# Tuning an antibody against a bacterial carrier domain

The target, a carrier domain-containing protein from Alphaproteobacteria: MKEIVKRSIEELNELLPMQKKLSIEEKTPLVGEKSSLESIDLVNLFVCLEKNLKEKKNHTLTFDEILQNIEHLKTVGSLELFLTKKFENEKK

The starting antibody Fv: VH: QVQLQQSRAELARPGASVKMSCKASGYTFTRHAMQWVKQRPGQALEWIGYIFPSIGYTKNNQKFKDKATLTADKSSSTAYMQLSSLTSDDSAVYYCARGFLAMDYWGQGTTLTVSS VL: DIVLTQSPAILSVTPGDSVSLSCRASQSVSSFLHWYQQRSHESPRLLITYASTRASGIPSRFSGNGSGTDFTLNINSVETEDFGMYFCQQALQLPYTFGGGTKLEIK

The target site has a hydrophobic middle, including Leu42, Val43, Phe63, Leu67 and Ile70. Around it lie the acidic Glu33, Glu38, Asp41, Asp64 and Glu71, along with Lys20 and Lys74.

Antibody residues carry HC or LC for heavy or light chain, and unprefixed residues are the target's. Numbering is sequential along each chain. Every structure and outcome here is a computed prediction, not a lab measurement.

## 1. HC Phe100 and LC Ser30

HC Phe100, in CDR-H3, rests against Leu42, Leu67 and Ile70, while LC Ser30, in CDR-L1, hydrogen-bonds to Lys74. Is the binder worse after mutating HC phenylalanine 100 and LC serine 30 to threonine?

Yes, it is predicted to bind far worse, with no reliable pose. Threonine is probably too small to replace the ring, though either mutation could contribute.

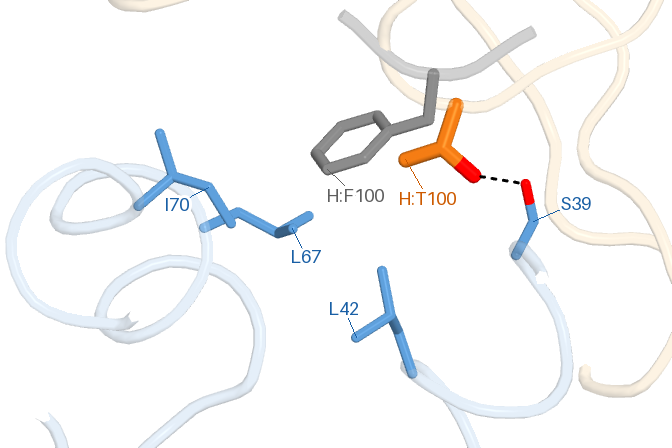
HC phenylalanine 100 (gray) to threonine (orange), with target Leu42, Leu67 and Ile70 in blue. Throughout, dashed lines are the polar contacts of just the one model drawn; a bond that most other predictions lack is treated as absent in the text.

## 2. HC Arg31 and LC Thr53

HC Arg31, in CDR-H1, forms salt bridges with Glu38 and Asp41 and contacts Ile40. LC Thr53 grazes Glu33. Do HC arginine 31 to asparagine and LC threonine 53 to glutamate tighten binding?

No, modelled binding is weaker and the pose uncertain. Removing a positive charge and adding a negative one likely suits this acidic rim poorly.

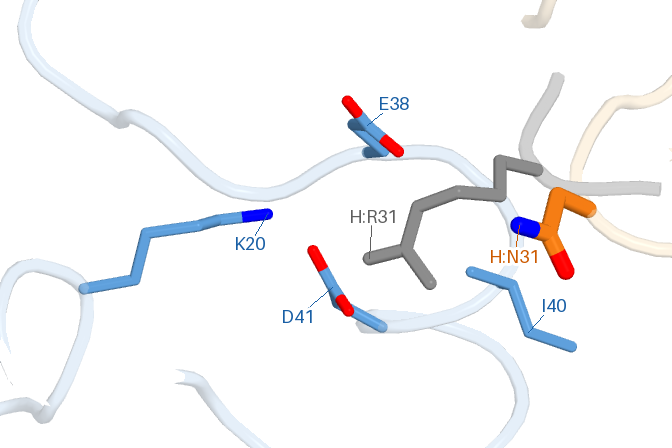
HC arginine 31 to asparagine, near Glu38, Ile40 and Asp41.

## 3. LC Ser30 and Phe32

Near LC Ser30's bond to Lys74, LC Phe32 lies against Val31, Ile70, Glu71 and Lys74. Do LC serine 30 to tryptophan and LC phenylalanine 32 to methionine cost anything?

Yes, much predicted binding is lost. No trustworthy pose emerges, but methionine may cover this patch less well than a flat ring.

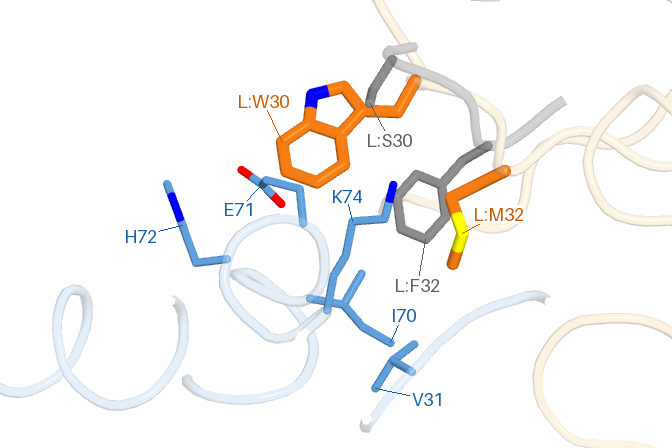
LC phenylalanine 32 to methionine and serine 30 to tryptophan, near Ile70, Glu71 and Lys74.

## 4. HC His32 and LC Tyr50

HC His32 touches Glu38, and LC Tyr50, in CDR-L2, covers Gly32 and Glu33. What is the call on HC histidine 32 and LC tyrosine 50 both to lysine: keep, cut or indifferent?

Cut: computed binding worsens sharply, leaving the pose unresolved. Nearby acids apparently cannot compensate for the lost ring packing.

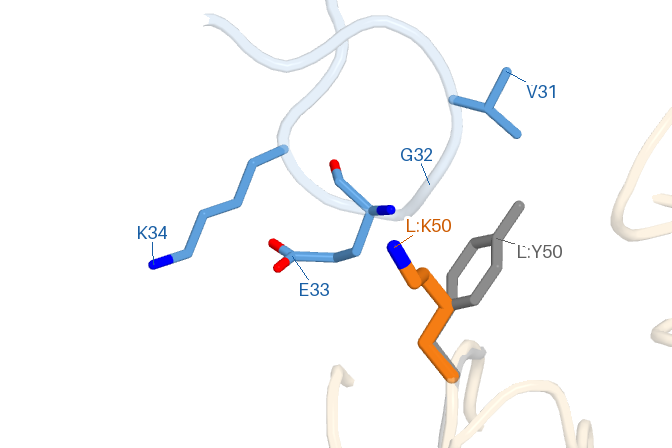
LC tyrosine 50 to lysine, overlaid on the reference pose near Gly32 and Glu33.

## 5. HC His32 and Phe52

HC Phe52, in CDR-H2, meets Val43, while HC His32 meets Glu38. What should we expect from HC histidine 32 to threonine with HC phenylalanine 52 to leucine?

Binding is expected to diminish greatly. The branched replacements may fit poorly, but there is no dependable structure to check.

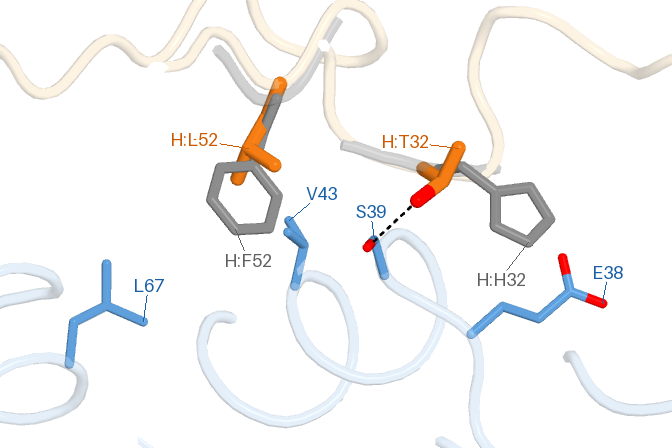
HC phenylalanine 52 to leucine and histidine 32 to threonine, near Glu38 and Val43.

## 6. HC Ala33, Tyr57 and Phe100

HC Ala33's backbone bonds to Ser39. HC Tyr57, in CDR-H2, bonds to Asp64, touches Phe63 and shares Leu67 with HC Phe100. Which way would binding move with HC alanine 33 to glycine, tyrosine 57 to aspartate and phenylalanine 100 to proline?

Far downward, the prediction says, with no settled pose. Plausibly, aspartate repels Asp64 while proline sacrifices the central packing.

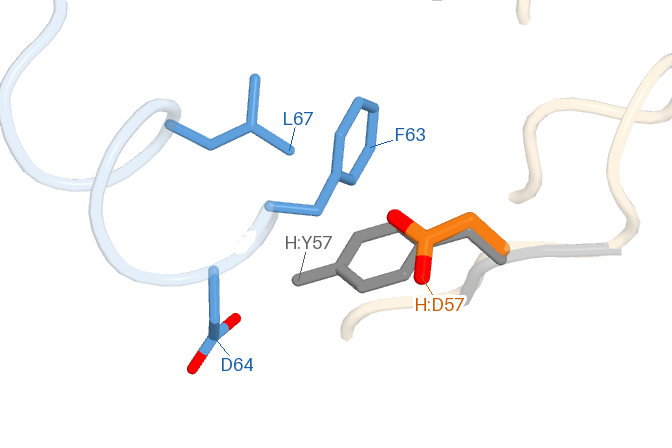
HC tyrosine 57 to aspartate, overlaid on the reference pose near Phe63, Asp64 and Leu67.

## 7. HC Tyr57 and LC Thr49

HC Tyr57 contacts Phe63, Asp64 and Leu67, whereas framework residue LC Thr49 has no steady target contact. Is the binder worse after HC tyrosine 57 to lysine and LC threonine 49 to proline?

No, it is predicted to bind better and becomes the reference, the design to beat. HC Lys57 still touches Phe63 and forms a salt bridge with Asp64. That pairing likely helps, although other packing shifts and the proline may matter too.

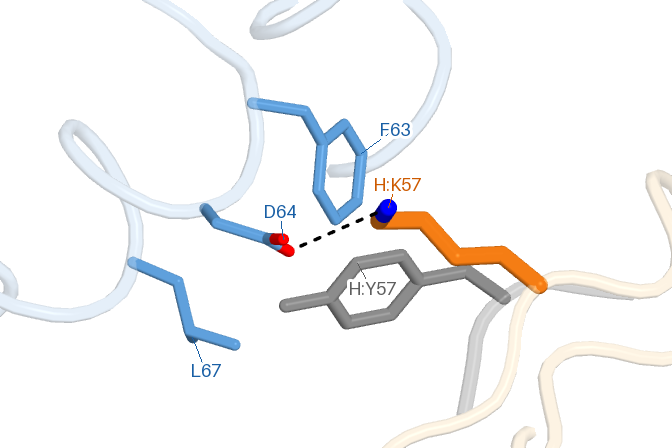
HC tyrosine 57 to lysine, near Phe63, Asp64 and Leu67.

## 8. HC His32, Tyr50 and Phe100

HC His32 touches Glu38, HC Tyr50 touches Leu67, and HC Phe100 spans Leu42 and Leu67. Does a variant with HC histidine 32 to asparagine, tyrosine 50 to tryptophan and phenylalanine 100 to tyrosine bind more tightly?

No, far less tightly in the prediction, and it cannot be placed reliably. Two enlarged aromatics may crowd Leu67.

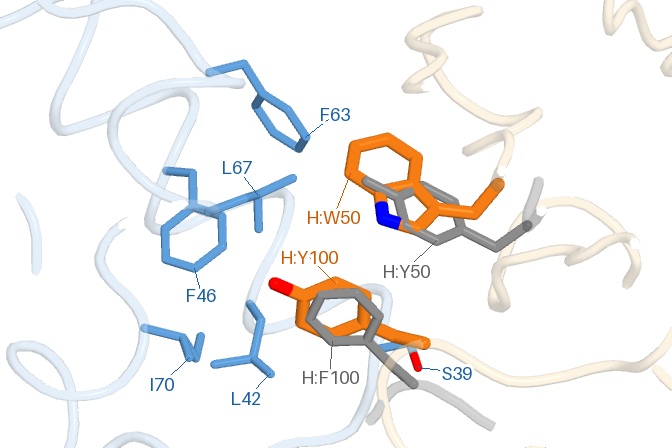
HC phenylalanine 100 to tyrosine and tyrosine 50 to tryptophan, near Leu42, Phe63 and Leu67.

## 9. HC Thr30, Ala33 and Phe100

HC Thr30 brushes Ile40, HC Ala33 bonds to Ser39, and HC Phe100 sits on Leu42 and Leu67. Is there a cost to HC threonine 30 to methionine, alanine 33 to glutamine and phenylalanine 100 to tryptophan?

Yes, predicted binding drops. The pose is unclear, but all three side chains grow, so crowding is a reasonable guess.

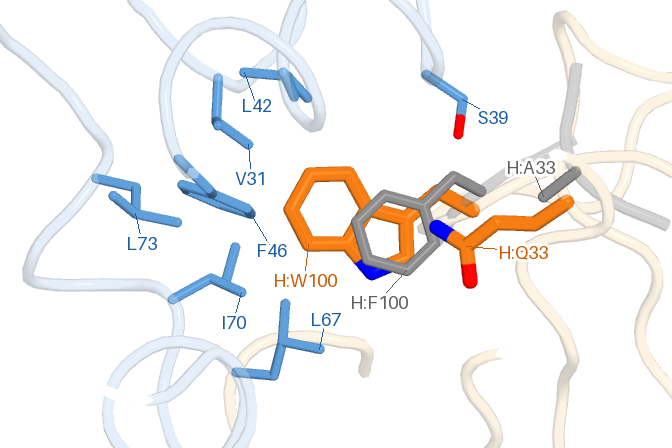
HC phenylalanine 100 to tryptophan and alanine 33 to glutamine, near Ser39, Leu42 and Leu67.

## 10. HC His32 and Phe52

HC His32 lies against Glu38, and HC Phe52 now touches Ser39, Val43 and Phe63. Keep, cut or indifferent on HC histidine 32 to asparagine with HC phenylalanine 52 to methionine?

Indifferent: modelled binding is about flat, so the reference stays. HC Asn32 bonds to Ser39, HC Lys59 pairs with Asp64, and HC Phe100 reaches Phe46 and Phe63. The backbones of HC Arg31 and Ala33 release Ser39, so gains and losses may cancel.

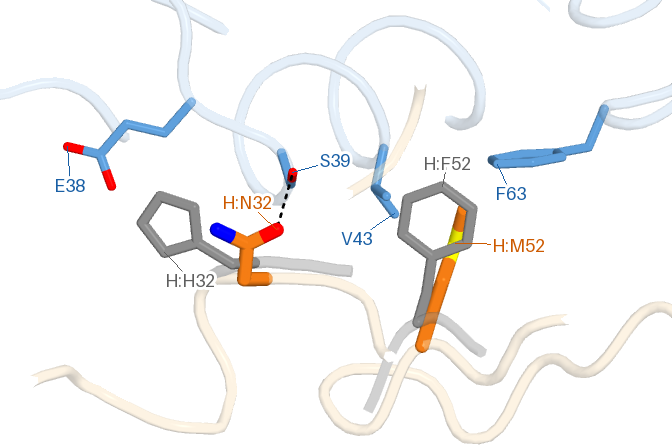
HC phenylalanine 52 to methionine and histidine 32 to asparagine, near Ser39, Val43 and Phe63.

## 11. LC Ser31 and Leu92

LC Ser31 only just reaches Lys74, and LC Leu92, in CDR-L3, leans on Glu71. What is the expected effect of LC serine 31 to asparagine with LC leucine 92 to valine?

They are expected to enhance binding, and both join the reference. HC Leu101 gains contact with Ile70, LC Leu94's backbone bonds to Gln68, and LC Val92 keeps Glu71. LC Asn31 hydrogen-bonds to Lys74. Its longer reach may help, as may closer seating around the smaller valine.

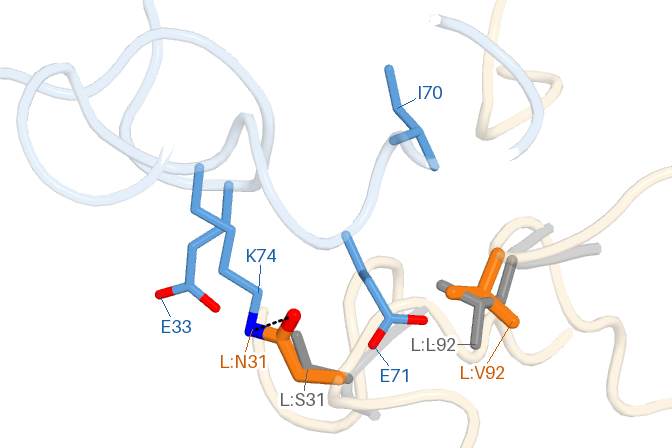
LC leucine 92 to valine and serine 31 to asparagine, near Glu71 and Lys74.

## 12. HC Phe29, Phe52 and Ala102

Of these three, only HC Phe52 steadily touches the target, at Ser39, Val43 and Phe63. Where would binding go with HC phenylalanine 29 to leucine, phenylalanine 52 to methionine and alanine 102 to arginine?

Upward, by prediction, and all three are carried forward. HC Met52 keeps only Val43, while HC Phe100 gains Ser39, Phe46 and Phe63. Backbone bonds to Ser39 and HC Arg31's bridge to Asp41 disappear.

Variant 10 had the same methionine without a net gain, so the other mutations may matter. Neither makes steady contact, though HC Arg102 could attract the acidic surface from a distance.

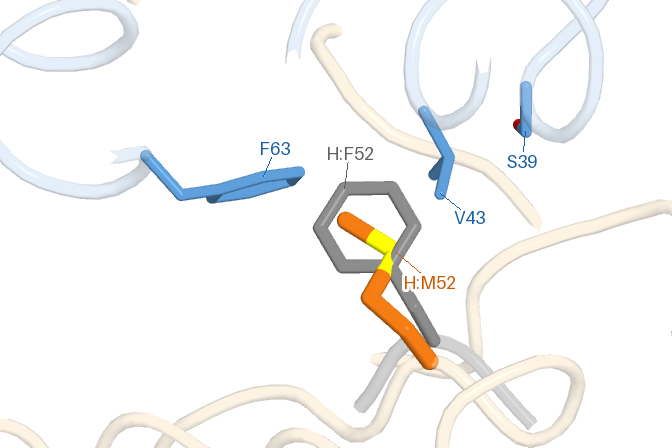
HC phenylalanine 52 to methionine, near Ser39, Val43 and Phe63.

## 13. HC Arg31, HC Leu101 and LC Phe32

HC Arg31 holds Glu38 and Ile40, while HC Leu101 and LC Phe32 share Ile70. Is the binder worse after HC arginine 31 to lysine, HC leucine 101 to phenylalanine and LC phenylalanine 32 to isoleucine?

Yes, it is predicted to bind far worse, without a convincing pose. Charge and hydrophobic character are preserved, which suggests that shape matters.

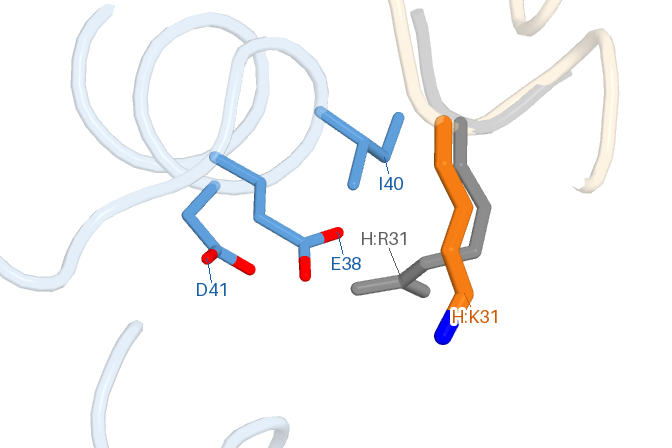
HC arginine 31 to lysine, near Glu38, Ile40 and Asp41.

## 14. LC Tyr50 and Ser52

LC Tyr50 covers Gly32 and Glu33, and LC Ser52 skims Glu33. Does mutating LC tyrosine 50 and serine 52 to glycine tighten binding?

No, computed binding loosens. LC Gly50 hardly reaches Glu33, and LC Thr53 loses its hydrogen bond there. HC Arg102 and LC Pro49 pick up Glu33, apparently without making up for the missing ring or a floppier loop.

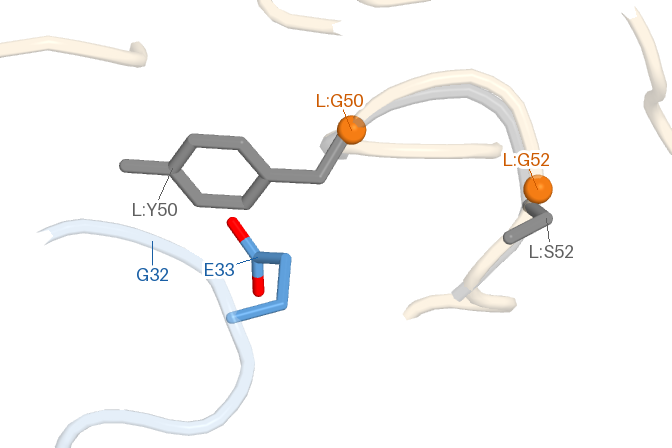
LC tyrosine 50 and serine 52 to glycine, near Gly32 and Glu33.

## 15. HC Lys57, LC Phe32 and LC Tyr50

HC Lys57 engages Phe63 and Asp64, LC Phe32 the Ile70 patch, and LC Tyr50 Gly32 and Glu33. Do HC lysine 57 to valine, LC phenylalanine 32 to tyrosine and LC tyrosine 50 to tryptophan cost anything?

Yes, predicted binding falls steeply. Both new rings retain the old contacts, and LC Tyr32 adds a bond to Ile70's backbone. HC Val57, however, loses hold of the target, and HC Tyr50 and Phe100 shed some packing. Losing the lysine is the likeliest cause.

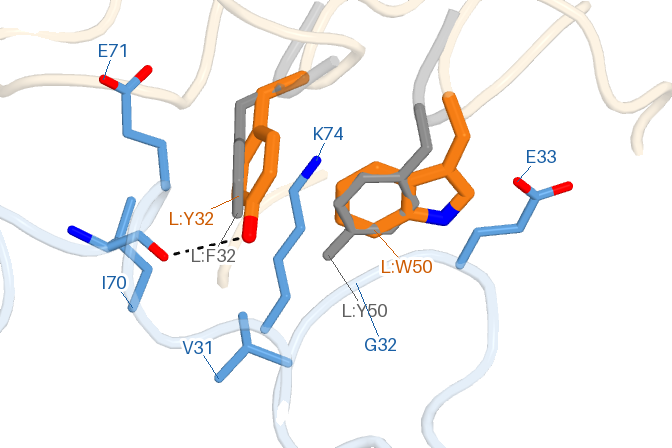
LC phenylalanine 32 to tyrosine and tyrosine 50 to tryptophan, near Gly32, Glu33 and Ile70.

## What this target wants

Variant 12 is the best design, combining its mutations with those of variants 7 and 11. It is predicted to bind far better than the start, with moderate confidence in the interface.

Its sequence: VH: QVQLQQSRAELARPGASVKMSCKASGYTLTRHAMQWVKQRPGQALEWIGYIMPSIGKTKNNQKFKDKATLTADKSSSTAYMQLSSLTSDDSAVYYCARGFLRMDYWGQGTTLTVSS VL: DIVLTQSPAILSVTPGDSVSLSCRASQSVSNFLHWYQQRSHESPRLLIPYASTRASGIPSRFSGNGSGTDFTLNINSVETEDFGMYFCQQAVQLPYTFGGGTKLEIK

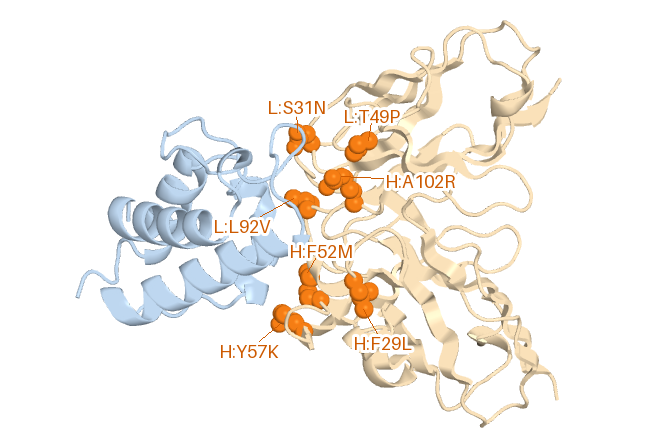
The final complex, with the target pale blue, the binder pale orange and mutated side chains as orange spheres.

Mutations always come in groups here, so advice on single positions is inference. The predictions favor phenylalanine at HC 100 on the hydrophobic middle, supported by methionine at HC 52 on Val43 and leucine at HC 101 on Ile70. They also favor flat rings alongside: LC Phe32 by Ile70, and LC Tyr50 over Gly32 and Glu33.

At the rim, they favor long positive side chains, HC Arg31 for Glu38 and HC Lys57 for Asp64, plus small polar ones at LC 30 and 31 for Lys74. They disfavor variants that replace HC Phe100, even with another aromatic, strip the light-chain rings, or put a short or acidic side chain at HC 57.